# Nanobody variants against a bacterial YceI-like protein

The target is a bacterial lipid/polyisoprenoid-binding YceI-like domain-containing protein. Its binding site lies mostly on strands and mixes acidic, basic and nonpolar side chains.

Target sequence: MSVPIPAGTYVIDPSHTEVGFVARHAMVTKVRGYFRAVEGQIVVADEFANSSATATMKVDSVDTGNGDRDGHLKSADFFDAENTPEITFVSTGIKDVKGDEFTLVGDLTIKGITKPVELETEFNGAATDPFGNARIGFSAETEVEREDWGLTWNAALETGGVLVSKKIKLVLDISAIKQA

Starting nanobody: QVQLVESGGGLVQPGGSLRLSCAASGFVFRVSAMNWVRQPPGKGLEWVSGISSKGDTTTYADSVEGRFTIIRDNDKKMVYLQMTSLKTEDTAVYYCAKDAFGDQLDDPNDLDFDSEGQGTQVTVSS

This is the structural model for those sequences.
Amino acid sequence: MSVPIPAGTYVIDPSHTEVGFVARHAMVTKVRGYFRAVEGQIVVADEFANSSATATMKVDSVDTGNGDRDGHLKSADFFDAENTPEITFVSTGIKDVKGDEFTLVGDLTIKGITKPVELETEFNGAATDPFGNARIGFSAETEVEREDWGLTWNAALETGGVLVSKKIKLVLDISAIKQA
Amino acid sequence: QVQLVESGGGLVQPGGSLRLSCAASGFVFRVSAMNWVRQPPGKGLEWVSGISSKGDTTTYADSVEGRFTIIRDNDKKMVYLQMTSLKTEDTAVYYCAKDAFGDQLDDPNDLDFDSEGQGTQVTVSS
Repeated sequence: MSVPIPAGTYVIDPSHTEVGFVARHAMVTKVRGYFRAVEGQIVVADEFANSSATATMKVDSVDTGNGDRDGHLKSADFFDAENTPEITFVSTGIKDVKGDEFTLVGDLTIKGITKPVELETEFNGAATDPFGNARIGFSAETEVEREDWGLTWNAALETGGVLVSKKIKLVLDISAIKQA
Repeated sequence: QVQLVESGGGLVQPGGSLRLSCAASGFVFRVSAMNWVRQPPGKGLEWVSGISSKGDTTTYADSVEGRFTIIRDNDKKMVYLQMTSLKTEDTAVYYCAKDAFGDQLDDPNDLDFDSEGQGTQVTVSS
């Protein structure tokens, strides 16, 4: 890492963090959604490759701007929030470090199914906020196949001529505060 | 967080050339498709050109195809628009825009982008 990220433990600040996703609907329309409730931490090691991250998102916080769609996403047809109320990420490694860019490798668990993912990640900088907190920012993106996590609801829409894409773009904007 | 800063606009005569630049930061540029859009005087936004995250797919509005070339440099986090054979109807504020999908380029009539810069003015006048 050519740009230093101060070593330490940073706690995700949910009020300045976006955990987003984008799907294409009917080949033309994008549907954007977010998980509004997120918690987690980032441990920056002295040797950057030894750094780690964890995050937990609450399924019941899903927000696509459409209450009926959000209700369906929480149902047993999709995320099954009653039985699997959390989406979790646990990092397993860091690779391809080039300046502020790196790939964060980890295990993503949705609906009780765990699969490895690779997050293309960029360090956006560090700052001291008006309250004296040391903050760091990261952006991360990746494409996933939703059916790998058993999110296969779409057959009725396919027969009606309306398709929700199997590829989903994950778009993350993380702010975290260093702990003493 | 996302910052897009356009430059390279100016006054040019018909038939002239300009190269617009867009400096990107605050997002994972290397996996984002990028676009140029423009706003002619007194009109709404119109899509001009798009480029996939790796730069291997480019698309152009019919009105600019053959005259404009979109280019990206992922190492420098830059997007360019090389404009040639400029016409008075090319007069507009030009904006660089980030797309949420990776390599997927939008429908030319769908201007729903995640972020846009502040723009750079191009004026084509004799």

Every structure and binding effect here is computed, and none has been measured experimentally. Numbering runs sequentially along each chain, without an antibody scheme. Each round modifies the baseline, the best design so far.

## Round 1

The binder's Asp112 holds the target's Arg32 through a salt bridge and a backbone hydrogen bond. What does Asp112Ser do?

Result: The replacement is predicted to be neutral and is not kept. Ser112 only grazes target Lys30, so the lost bonds seem dispensable here, perhaps because binder Asp114 also pairs with Arg32.

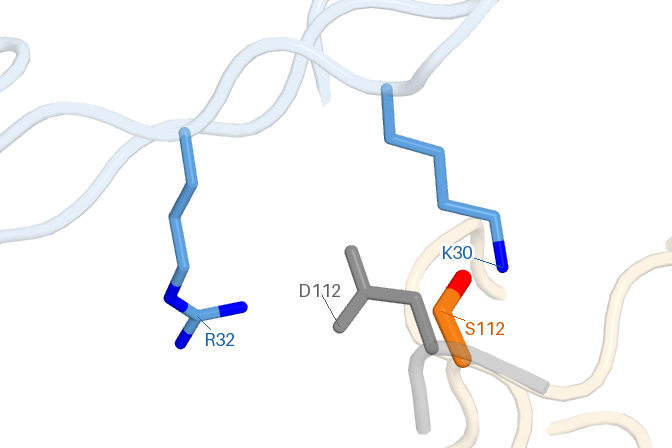
Asp112Ser near target Lys30 and Arg32, with the old side chain gray, the new one orange and target residues blue. Only one of the repeated predictions is pictured each time, with dashes for its possible hydrogen bonds; a bond that most other predictions lack is treated as absent in the text.

## Round 2

Binder Arg30 forms salt bridges with target Glu101 and Glu120 and hydrogen bonds to the backbone of Phe102 and Thr121. How does Arg30Asn fare?

Result: Predicted binding is far weaker, and the baseline stands. The variant cannot be placed reliably. Short, neutral asparagine probably cannot span this acidic patch as arginine does.

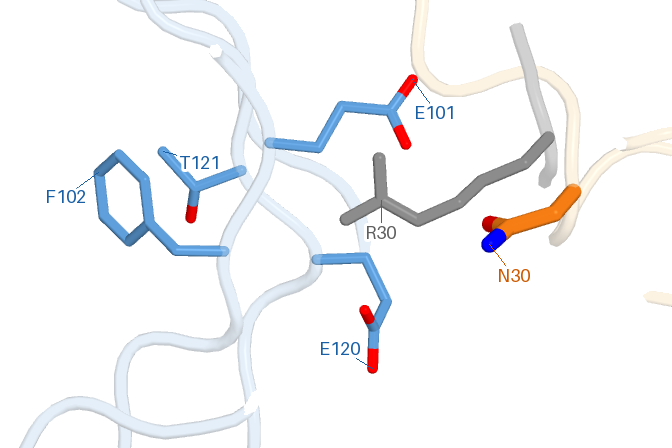
Arg30Asn beside target Glu101, Phe102, Glu120 and Thr121.

## Round 3

Binder Phe27 skims target Glu122, Asn124, Ser139 and Glu141. Binder Ala100 rests against target Val22, and its backbone bonds to Lys169. What follows from Phe27Gly + Ala100Val?

Result: Predicted affinity rises, and both replacements enter the baseline. Gly27 remains peripheral, while Val100 retains alanine's contacts and also presses against Lys169. Fuller nonpolar packing may help, though this round cannot separate the two changes.

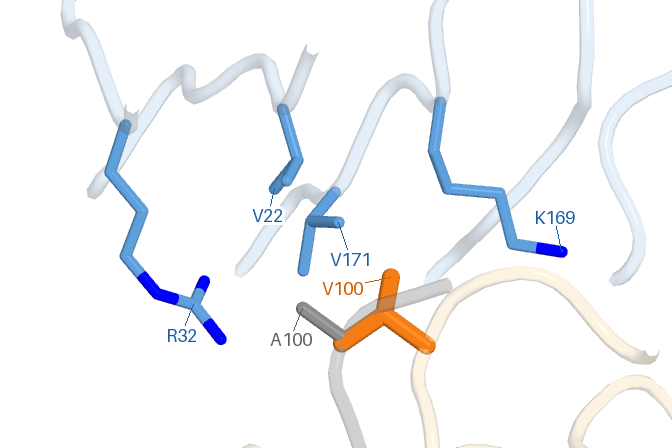
Ala100Val among target Val22, Arg32, Lys169 and Val171.

## Round 4

Binder Arg30 retains its bonds and now lies against both target Glu101 and Glu120. What does Arg30Asn do in this background?

Result: It is again predicted to diminish binding sharply, and arginine stays. No dependable pose emerges, consistent with a continuing need for a long, positive side chain.

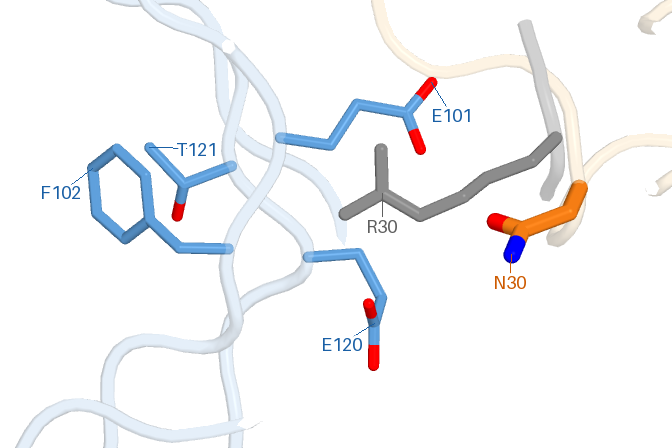
Arg30Asn with target Glu101, Phe102, Glu120 and Thr121.

## Round 5

Binder Asp110 makes only glancing contact with target Arg24 and Val28. How does Asp110Thr compare?

Result: It outperforms the baseline in silico and is carried forward. Thr110 has no lasting target contact, but binder Asp112 gains a hydrogen bond to the backbone of target Lys30, and the backbone of binder Phe113 gains one to Arg32. The benefit may come from a better-seated loop.

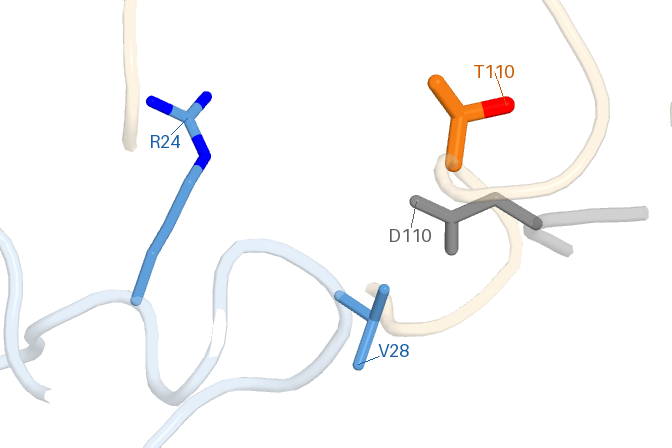
Asp110Thr near target Arg24 and Val28.

## Round 6

Binder Asp103 brushes target Arg24, while binder Asp112 lies against Lys30, hydrogen bonds with it and pairs with Arg32. What happens with Asp103Tyr + Asp112Trp?

Result: Predicted affinity falls steeply, and the pair is dropped. The pose is too uncertain to assign contacts. Trading two acids for bulky aromatics plausibly suits this basic patch poorly, but either could be responsible.

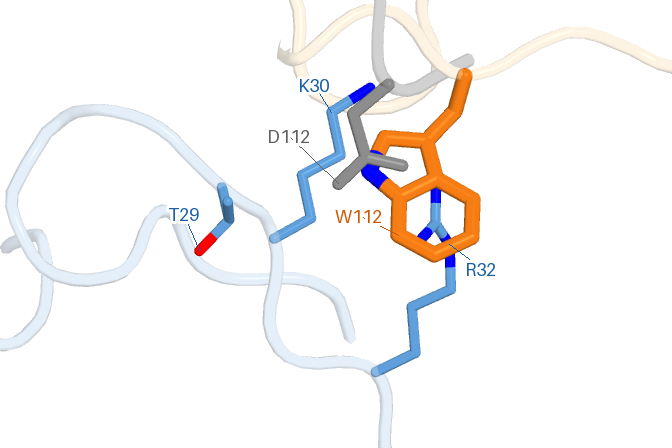
Asp112Trp, laid onto the earlier design's pose, near target Thr29, Lys30 and Arg32.

## Round 7

Binder Gly102 just reaches target Lys169. What is the effect of Gly102Asp?

Result: The replacement is predicted to boost binding and joins the baseline. Asp102 finds no steady partner, and packing is lost between binder Val28 and target Glu120 and between binder Val100 and target Val171. These contacts do not explain the gain, though longer-range attraction to the basic patch might contribute.

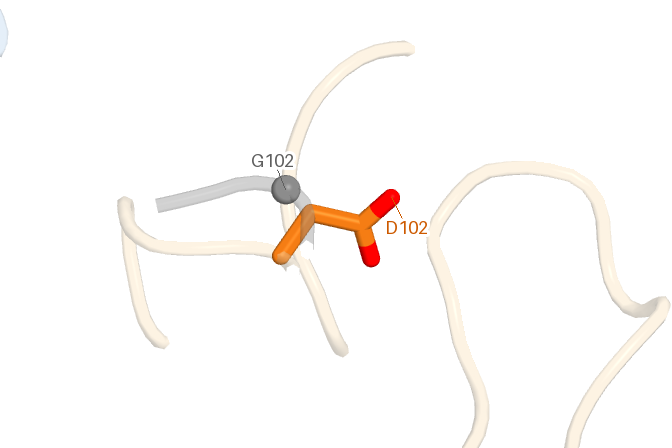
Gly102Asp, with no target residue close enough to draw.

## Round 8

Binder Phe101 nestles among target Val22, Ala23, Arg24, Lys30 and Lys169. How does Phe101Thr perform?

Result: It is predicted to be strongly deleterious, so phenylalanine remains. Thr101 hydrogen bonds to Arg24 but packs against only Val22 and Lys30, and binder Lys77 and Asp103 each lose a salt bridge. A small side chain apparently cannot replace the ring's broad coverage.

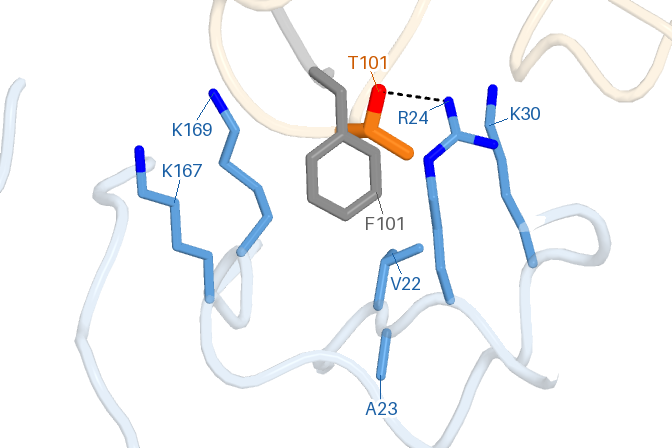
Phe101Thr amid target Val22, Ala23, Arg24, Lys30 and Lys169.

## Round 9

Binder Asp112 still pairs with target Arg32, lies against Lys30 and bonds to that lysine through both backbone and side chain. What does Asp112Glu change?

Result: Predicted binding is much weaker, and aspartate is retained. Glu112 keeps the salt bridge and its own backbone bond, but loses the packing and the bond to Lys30's backbone. The extra methylene probably misplaces the carboxylate. Serine was tolerated in an earlier background, so excess length may matter more than charge.

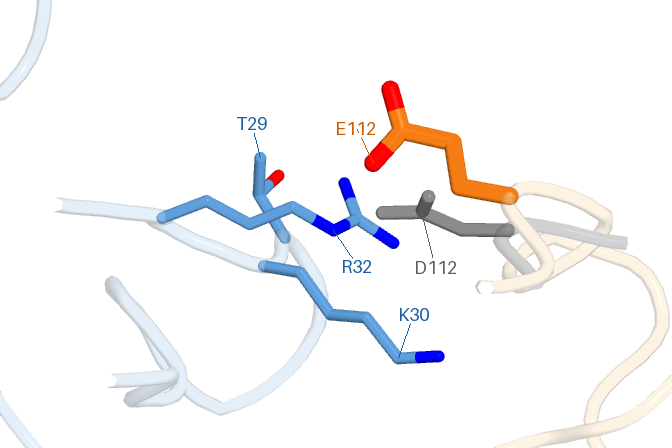
Asp112Glu beside target Thr29, Lys30 and Arg32.

## Round 10

Binder Ser32 hydrogen bonds to target Glu141, whereas binder Ser52 has no regular target partner. What comes of Ser32Ala + Ser52Thr?

Result: Predicted affinity is essentially unchanged, and the baseline stays. Neither new residue engages the target, and binder Asp112 loses its bond to Lys30's backbone. Those hydrogen bonds appear inessential, unless the replacements offset each other.

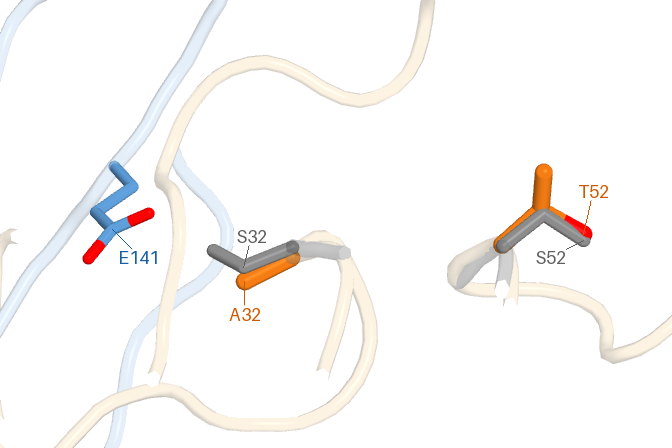
Ser32Ala + Ser52Thr with target Glu141.

## Round 11

Binder Asp102 has no persistent target contact, and binder Gln104 lightly touches target Arg24. How does Asp102Asn + Gln104Asp fare?

Result: The pair underperforms in silico and is set aside. Asn102 grazes Arg24 and Asp104 has no steady partner. Binder Asp103 loses its salt bridge to Arg24, Lys77 its bridge to target Glu101, and Asp112 its bond to Lys30's backbone. Net charge is unchanged, suggesting that placement of the acid matters.

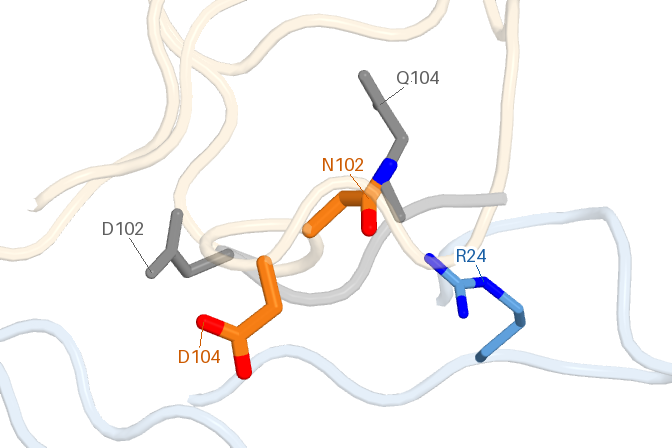
Asp102Asn + Gln104Asp near target Arg24, with the old binder laid onto the new pose.

## Round 12

Binder Val100 sits against target Val22 and Lys169, its backbone bonding to the latter. What does Val100Ala do?

Result: Predicted affinity falls sharply, so valine stays. Alanine keeps the same partners. Elsewhere, binder Val28 and Val31 gain contacts and Lys77 loses its bridge to target Glu101. The contacts alone hardly explain the drop, but valine probably fills the space better. This supports a role for Val100 in round 3.

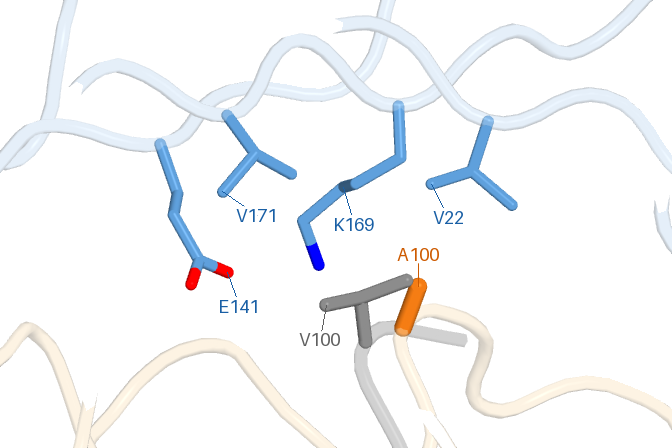
Val100Ala among target Val22, Glu141, Lys169 and Val171.

## Round 13

Binder Asp107 makes no sustained contact with the target. Does Asp107Asn matter?

Result: It is predicted to be neutral and is not adopted. Asn107 is likewise unengaged, so this charge seems to contribute little.

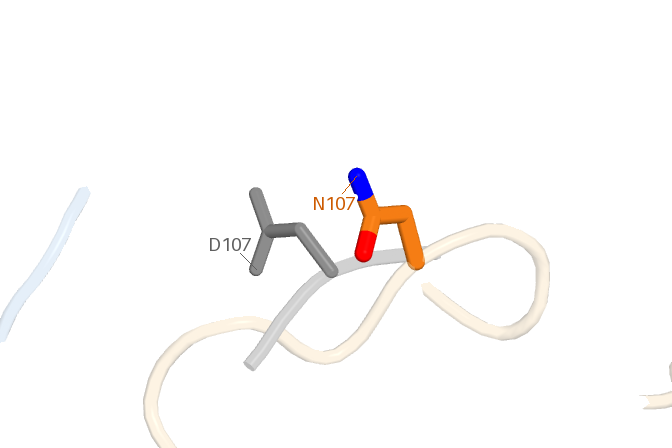
Asp107Asn, with no target residue near enough to show.

## Round 14

Binder Val28 lies against target Ser139, Ala140 and Glu141. How does Val28Ile compare?

Result: Predicted binding is weaker, and valine is kept. Ile28 touches the same residues plus target Glu120, Thr121 and Glu122. Its added bulk may crowd the strands or shield acidic groups from water, so more contact need not mean a better fit.

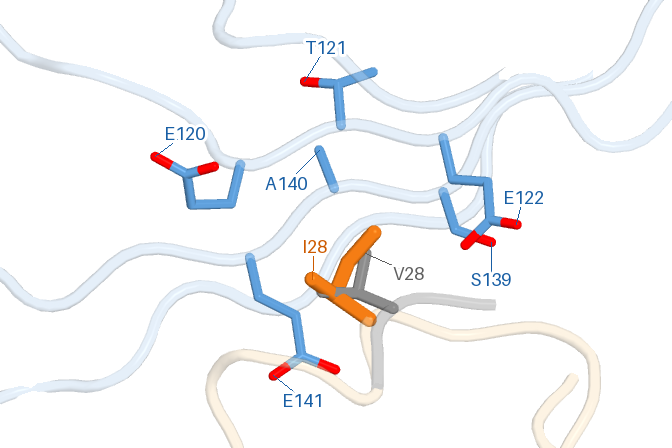
Val28Ile against target Glu120 to Glu122 and Ser139 to Glu141.

## Round 15

Binder Phe101 covers the patch around target Val22, and binder Asn109 hydrogen bonds to the backbone of target Val28. What follows from Phe101Val + Asn109Val?

Result: The pair is predicted to diminish binding greatly and is discarded. Val101 reaches only Val22, Val109 disengages, and target Arg24 pairs with binder Asp99 instead of Asp103. Losing the ring is a likely cause, given round 8, although position 109 may contribute.

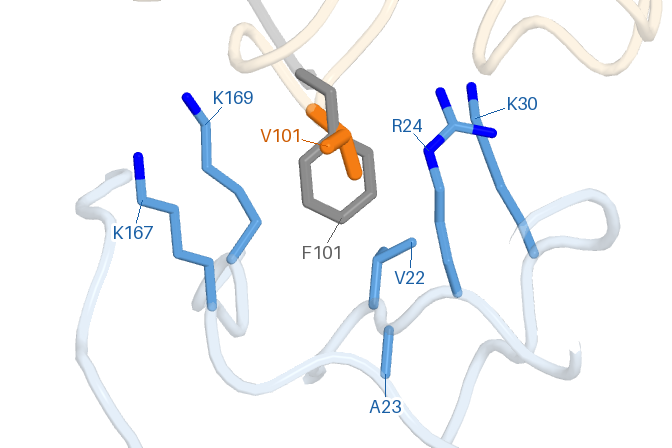
Phe101Val amid target Val22, Ala23, Arg24, Lys30 and Lys169.

## Round 16

Binder Gly26 skirts target Asn124 and Ser139, and the backbone of binder Phe113 bonds to target Arg32. What happens with Gly26Ser + Phe113Val?

Result: The variant underperforms by a wide margin in silico, leaving the baseline in place. Neither new residue holds the target. Despite some contacts gained elsewhere, binder Ser32 loses its bond to Glu141 and Asp112 its hydrogen bonds with Lys30. Either replacement may distort a binding loop.

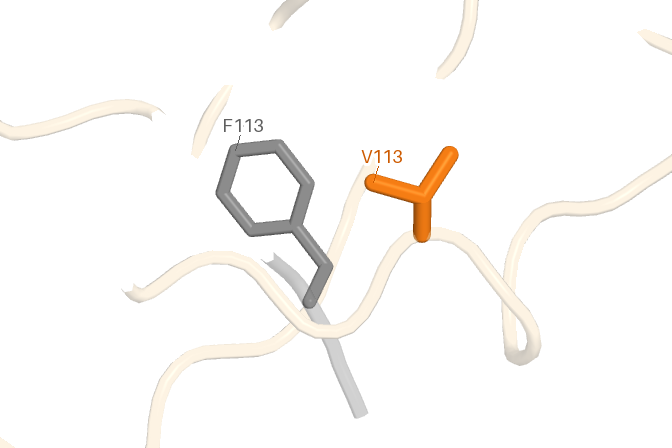
Phe113Val, with the old binder laid onto the new pose and no target residue close enough to draw.

## The best design and what the target wants

The best design carries Phe27Gly + Ala100Val + Gly102Asp + Asp110Thr. Its predicted binding is far stronger than the start's, and its interface is modelled with confidence.

Final sequence: QVQLVESGGGLVQPGGSLRLSCAASGGVFRVSAMNWVRQPPGKGLEWVSGISSKGDTTTYADSVEGRFTIIRDNDKKMVYLQMTSLKTEDTAVYYCAKDVFDDQLDDPNTLDFDSEGQGTQVTVSS

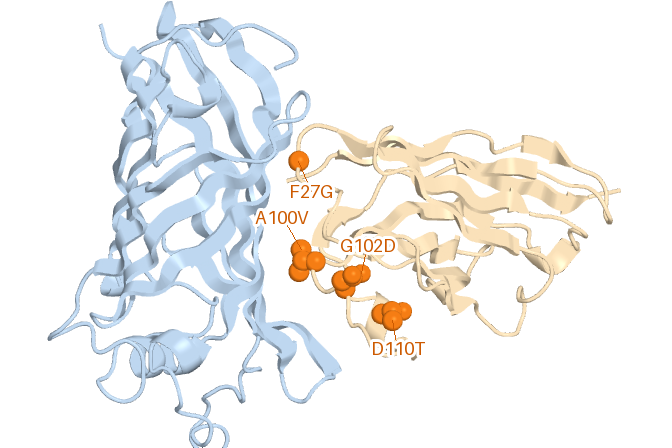
The final complex, with the target pale blue, the binder pale orange and side chains that differ from the start as orange spheres.

The predictions favor arginine at binder position 30, reaching target Glu101 and Glu120, and a nonpolar core of binder Val100 and Phe101 over target Val22 and Lys169. At binder position 28, they prefer valine to the larger isoleucine.

Binder Asp99, Asp103, Asp112 and Asp114 complement the basic patch of target Arg24, Lys30 and Arg32. Within that binder loop, the predictions also favor Asp102 and Thr110, although neither steadily touches the target.

They disfavor shrinking positions 100 or 101, exchanging Arg30 for a short neutral residue, and lengthening position 112. Binder Gly26 and Phe113, tested only together, are safest left alone.